The target was a ketosteroid isomerase homolog: MVSTWAGFQAAQRSALAALVAGDPHGFQQLWDHTPDVSLLGAFGGVARGWDEVRDRLAAVAVTYGNGVYRRLDQLDEHVHGDTAWMVHVEEIHSRSATGEREVRERRVTKVYRRGEDGWRIVHMHSDPLVSSSFPDGDDGGNGG

The starting binder was this nanobody, numbered sequentially along its chain: EVQLVESGGGLVQAGGSLRLSCVASGITLRGRLMAWYRQPPGNERDWVATILETNAVYADSVKGRFTVSRDNAKNTLYLQMNSLEPEDTATYYCWDWQREIWGQGTLVTVSS

Predicted complex (target, then binder):
């Protein structure tokens, strides 16, 4: 069995490429199949428990169809004993149901748990990447 | 009001075929992510297939036997079920991912 964090992350990258290309099976196998998993995906909704997460991942795969990752920027990675989490930004290119070209950027957090059989995903939160919109004062100035 | 109404269920012998329909009102199916689920007697609802236009994914238990499709002009989702077996006996539901609503259900009974 593969219990190394690096080995798991390599398997996850391959499985995620398949997911956005329309095949959810590899990525589904990387999750713990237990009642305490959850997925809050960028297409909305809340999936709690493995059955709902499984079904939602299939819907995600269908929605992307033939998506391709173009960017994956790791922002954060923490591994502490049998618990880990990872934060990254990703860019996925796909075509919509009507054939239009789409580019989607996400901020993603995944939480992982290591059991006897290796690492598994237990939680994923993915939202659209939001540019900073804190007030900066530029728009309130008058030329004058 | 948004409604999903399934039909086409009934009694069929093992090895037979049925085509289920799900007619939508209050929403337009074109471009909408839809699914079929089924609930065997005394069991939880179980996923069957999800579709966006012609792009579909199936549960392993039905792959190769069931085909999901849609007719956007009729605002109708279909499930073609072939090579039916007794374990396919269930109430079949269509599901709208965006609004998270179920249809009314149509009963399929497969006898030996």
């Amino acid at each position: 069995m593969v219990s190394t964090w690096a080995g798991f992350q390599a398997a996850q990258r391959s499985a995620l490429a398949a997911l956005v290309a329309g095949d959810p099976h590899g990525f589904q196998q990387l999750w713990d199949h237990t009642p305490d998993v959850s997925l809050l995906g960028a297409f909305g909704g809340v999936a709690r428990g493995w059955d709902e997460v499984r079904d939602r991942l299939a819907a995600v795969a269908v929605t992307y169809g033939n998506g391709v990752y173009r960017r994956l920027d790791q922002l954060d990675e923490h591994v502490h004993g049998d618990t880990a989490w990872m934060v990254h930004v990703e860019e996925i290119h796909s075509r919509s149901a009507t054939g239009e070209r789409e580019v989607r950027e996400r901020r993603v957090t995944k939480v992982y748990r290591r059991g006897e059989d290796g690492w598994r995903i237990v939680h994923m939160h993915s939202d659209p990447l939001v540019s900073s919109s804190f007030p900066d004062g530029d728009d309130g100035g008058n030329g004058g | 009001e948004v409604q999903l109404v399934e039909s086409g269920g009934g009694l069929v012998q093992a090895g037979g075929s049925l085509r289920l329909s799900c007619v939508a009102s209050g929403i337009t199916l074109r471009g909408r992510l839809m699914a079929w689920y089924r609930q065997p007697p005394g069991n939880e609802r179980d996923w069957v297939a999800t579709i966006l236009e012609t792009n579909a994914v199936y549960a392993d238990s039905v792959k190769g036997r069931f085909t999901v499709s849609r007719d956007n002009a009729k605002n109708t989702l279909y499930l073609q079920m072939n090579s039916l077996e007794p374990e396919d006996t269930a109430t079949y539901y269509c599901w709208d991912w965006q609004r998270e609503i179920w249809g009314q259900g149509t009963l399929v009974t497969v006898s030996s």

Every structure and outcome here came from a model's prediction, and none from an experiment.

## Step 1: V57R

We began in the binder's CDR2 with V57R. Val57 had rested against the target's Pro24 and Val62. The predicted binding outcome, with the starting design as the baseline, was a large loss. The variant could not be placed on the target with confidence, perhaps because a long, charged side chain suited that nonpolar patch poorly.

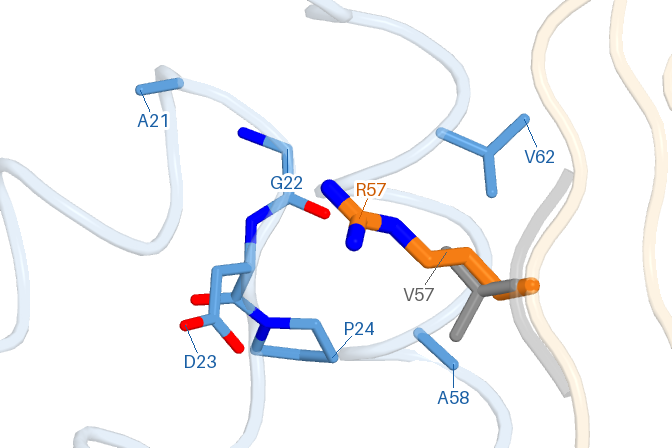
V57R laid onto the earlier pose, with the old side chain gray, the new one orange, and target residues including Pro24, Ala58 and Val62 blue. These views use one predicted model apiece and draw its polar contacts as dashes; only those that persist from model to model count as bonds in the text.

## Step 2: L52W

L52W enlarged a CDR2 leucine that had only grazed the target's Val62 and Thr63. Under this mutation, the computed affinity fell sharply. No reliable complex emerged, so we could only suspect that the bulky indole lacked room.

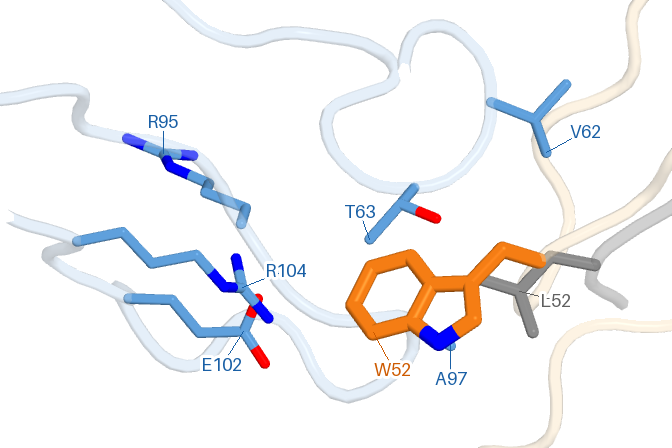
L52W beside target residues Val62, Thr63, Arg95 and Ala97.

## Step 3: N55R

N55R replaced a CDR2 asparagine in faint contact with the target's Val62 and Gly65. The variant was predicted to bind more strongly than the baseline, and took its place. Arg55 hydrogen-bonded to the target backbone at Val62, Thr63 and Arg95, and lay against Val62, Gly65 and Ala97. Arginine's reach and hydrogen-bond donors probably let it span the target's helix and the nearby strand.

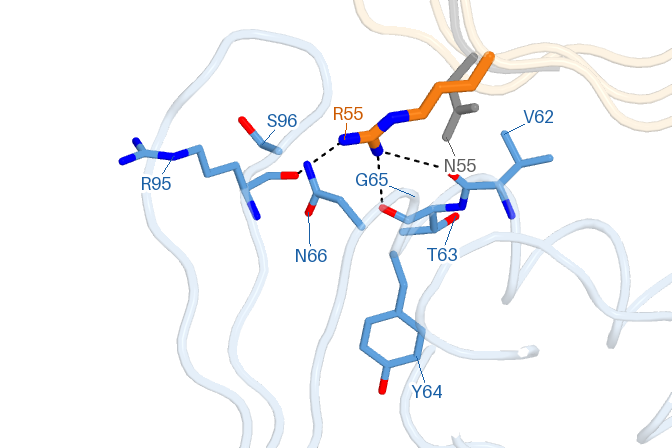
N55R with target residues Val62, Thr63, Gly65 and Arg95.

## Step 4: V57A

With Arg55 in place, V57A trimmed the binder valine that met the target's Pro24 and Val62. The modelled outcome was a gain over the baseline, and the mutation was carried forward. Yet Ala57 merely brushed Val62, and the contacts did not explain the improvement.

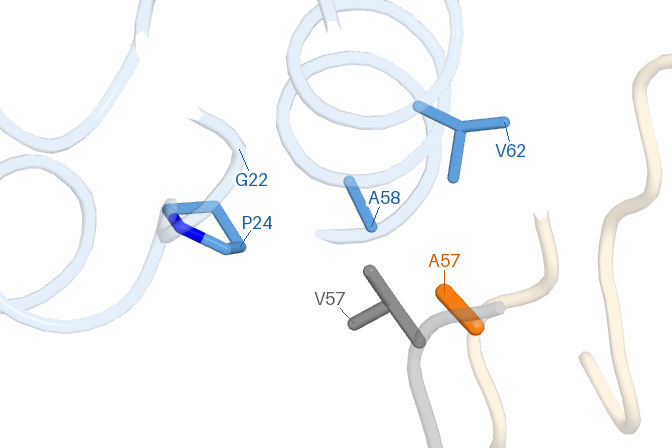
V57A near target residues Pro24, Ala58 and Val62.

## Step 5: W97F

Over in CDR3, W97F shrank a ring system that had leaned on the target's Asp55, Arg56 and Ala59. Predicted affinity dropped far below the baseline. Phe97 reached only Ala59, and the binder's Glu100 lost its salt bridge to the target's Arg56. Tryptophan's broad face likely both covered the helix and steadied that arginine.

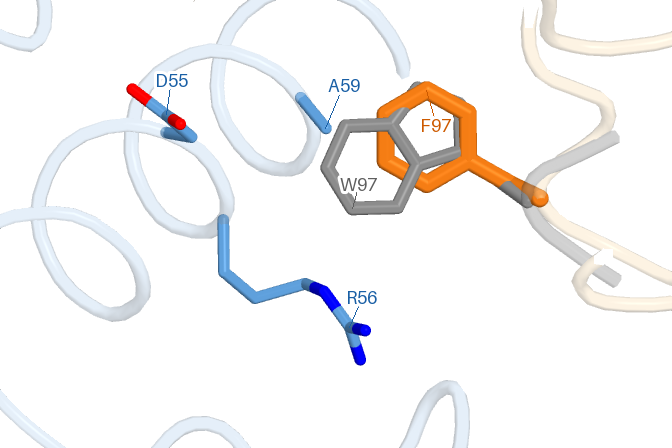
W97F with target residues Asp55, Arg56 and Ala59.

## Step 6: E100K

E100K reversed the charge of the CDR3 glutamate paired with the target's Arg56. This variant was expected to bind less strongly than the baseline. Lys100 found no lasting contact, and the likely cost was the salt bridge, which lysine cannot form with another positive residue.

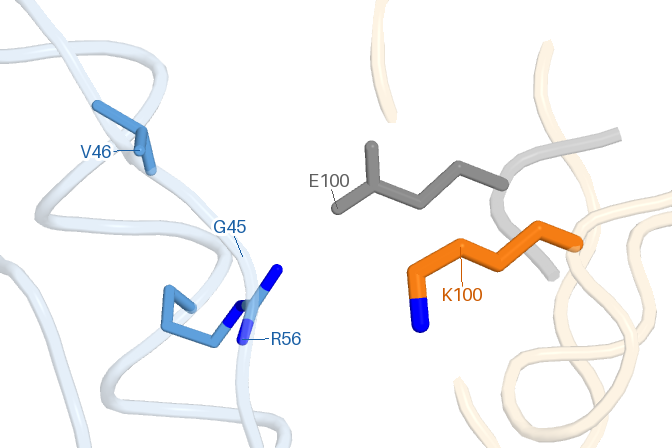
E100K near target residues Gly45, Val46 and Arg56.

## Step 7: L33Y

L33Y took us to CDR1, where Leu33 had sat against the target's Ala59 and Val62. Compared with the baseline, the computed result was a heavy loss. Tyr33 kept both contacts and even hydrogen-bonded to the target's Thr63. Elsewhere, though, contacts shifted: some appeared, while the binder's Trp47 and Thr50 came off the target's Asp55 and Ala59, respectively. The larger ring may have nudged the whole interface into a poorer fit.

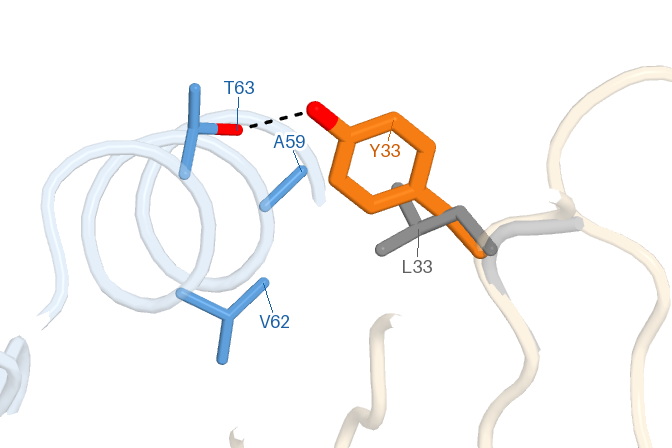
L33Y with target residues Ala59, Val62 and Thr63, the old binder laid onto the new pose.

## Step 8: A56S

A56S added a hydroxyl to a CDR2 alanine that just skimmed the target's Val62. Modelled affinity hardly moved, and the baseline kept its alanine. Ser56 touched Val62 just as lightly, suggesting that neither small residue contributed much.

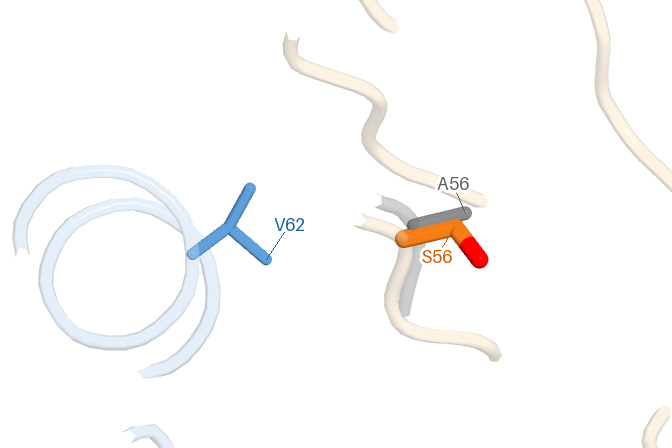
A56S beside the target's Val62.

## Step 9: L33K

L33K put a charge where the binder's leucine met the target's Ala59 and Val62. The variant was predicted to bind far less strongly than the baseline. It had no dependable placement, plausibly because burying lysine against those nonpolar side chains would strip away its water without offering a partner.

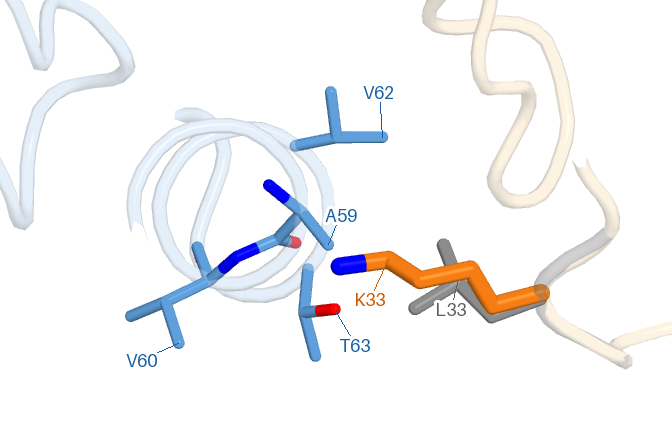
L33K laid onto the earlier pose, near target residues Ala59, Val60, Val62 and Thr63.

## Step 10: R55I

R55I exchanged the binder arginine that bonded to the target backbone at Val62, Thr63 and Arg95 for a branched hydrocarbon. The predicted outcome against the baseline was a large loss. How the variant would sit was uncertain. Isoleucine's side chain donates no hydrogen bonds, so an anchor had probably gone.

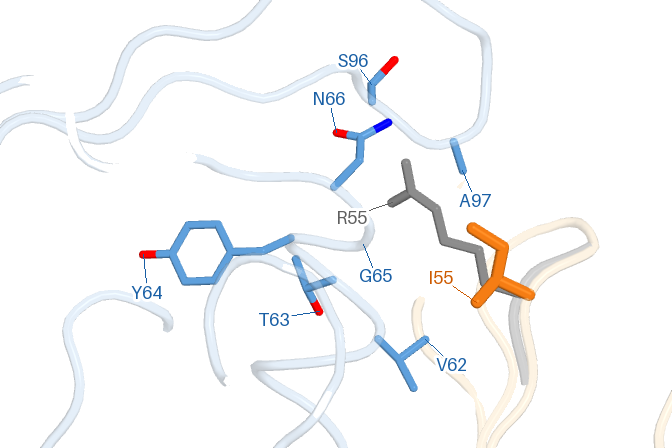
R55I laid onto the earlier pose, near target residues Val62, Thr63, Gly65 and Ala97.

## Step 11: A57I

A57I enlarged the CDR2 alanine that made only glancing contact with the target's Val62. Under this mutation, computed affinity moved upward, giving us a new baseline. Ile57 nestled against the target's Pro24, Ala58 and Val62, and likely filled that hydrophobic patch well. Size alone could not be the explanation, since alanine had outperformed valine.

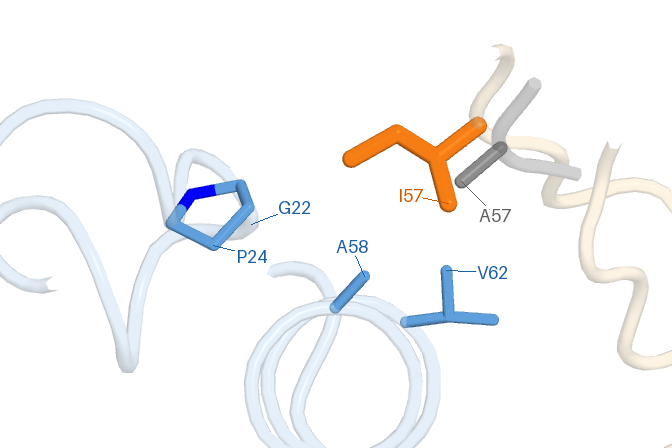
A57I with target residues Pro24, Ala58 and Val62.

## Step 12: L33K alongside Ile57

L33K was then tried in the Ile57 binder, where Leu33 still contacted the target's Ala59 and Val62. Modelled binding was much weaker than the baseline's. Again no convincing complex formed, so the added packing in CDR2 apparently could not offset a lysine here.

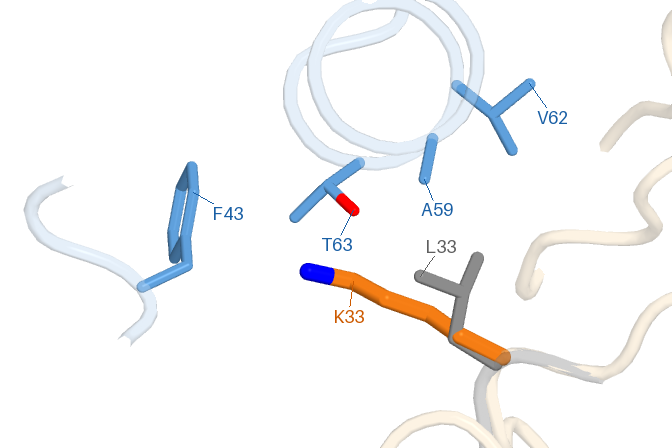
L33K laid onto the earlier pose, near target residues Phe43, Ala59, Val62 and Thr63.

## Step 13: L33I

L33I changed only the branching of the binder side chain facing the target's Ala59 and Val62. Relative to the baseline, the predicted outcome was a steep loss. There was no trustworthy structure to show why. Taken with tyrosine and lysine, the result suggested that leucine's particular shape mattered along with its hydrophobicity.

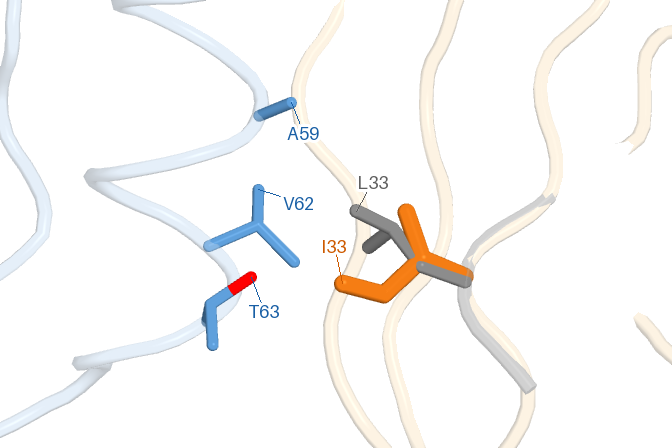
L33I laid onto the earlier pose, near target residues Ala59, Val62 and Thr63.

## Step 14: R55S

R55S shortened the binder's Arg55, which in this baseline bonded to the target backbone at Ser96 as well as Val62, Thr63 and Arg95. Expected affinity moved far downward. The nanobody docked differently, with a backbone hydrogen bond linking its Ser55 to the target's Gln29. Serine, though polar, was presumably too short to stand in for arginine.

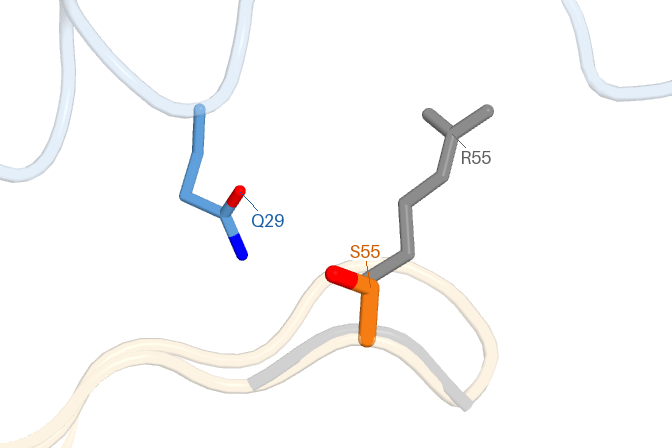
R55S with the target's Gln29, the old binder laid onto the new pose.

## Step 15: W97M

W97M put a flexible chain in place of the CDR3 tryptophan lying across the target's Asp55, Arg56 and Ala59. The variant was computed to bind far less strongly than the baseline. Its position on the target was left unresolved. Like phenylalanine, methionine probably could not replace the indole's wide, rigid surface.

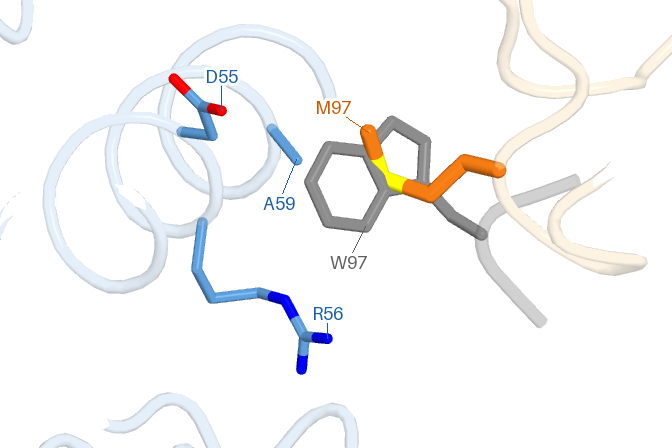
W97M with target residues Asp55, Arg56 and Ala59.

## What the target wanted

The best design carried N55R and, by way of alanine, V57I, and was predicted to bind far better than the start, with a confidently modelled interface: EVQLVESGGGLVQAGGSLRLSCVASGITLRGRLMAWYRQPPGNERDWVATILETRAIYADSVKGRFTVSRDNAKNTLYLQMNSLEPEDTATYYCWDWQREIWGQGTLVTVSS

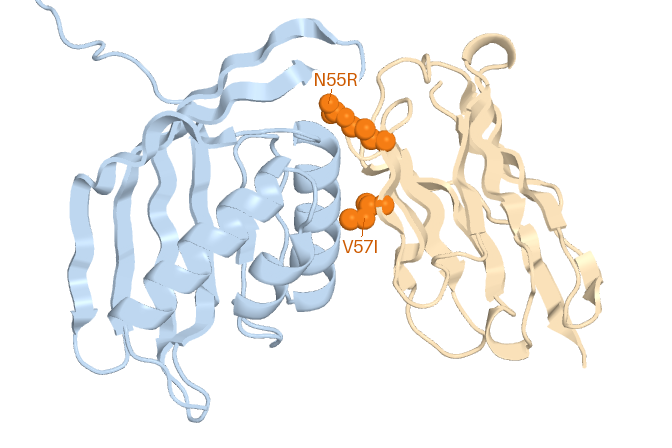
The final complex, with the target pale blue, the binder pale orange, and side chains that differ from the start as orange spheres.

So what did the predictions favor? Along the target helix from Asp55 to Tyr64, they favored a binder with leucine at 33 against Ala59 and Val62, tryptophan at 97 over Asp55, Arg56 and Ala59, and glutamate at 100 to pair with Arg56. The binder's Tyr37, Trp47 and Thr50 also met this helix, but were never varied. In CDR2, the preference was for arginine at 55, long enough to hydrogen-bond to the target's helix and strand backbone, and isoleucine at 57 on the nonpolar patch by the target's Pro24.

The predictions argued against positive charge at binder positions 33, 57 and 100, tryptophan at 52, smaller side chains at 55 and 97, and even a subtle reshaping of Leu33.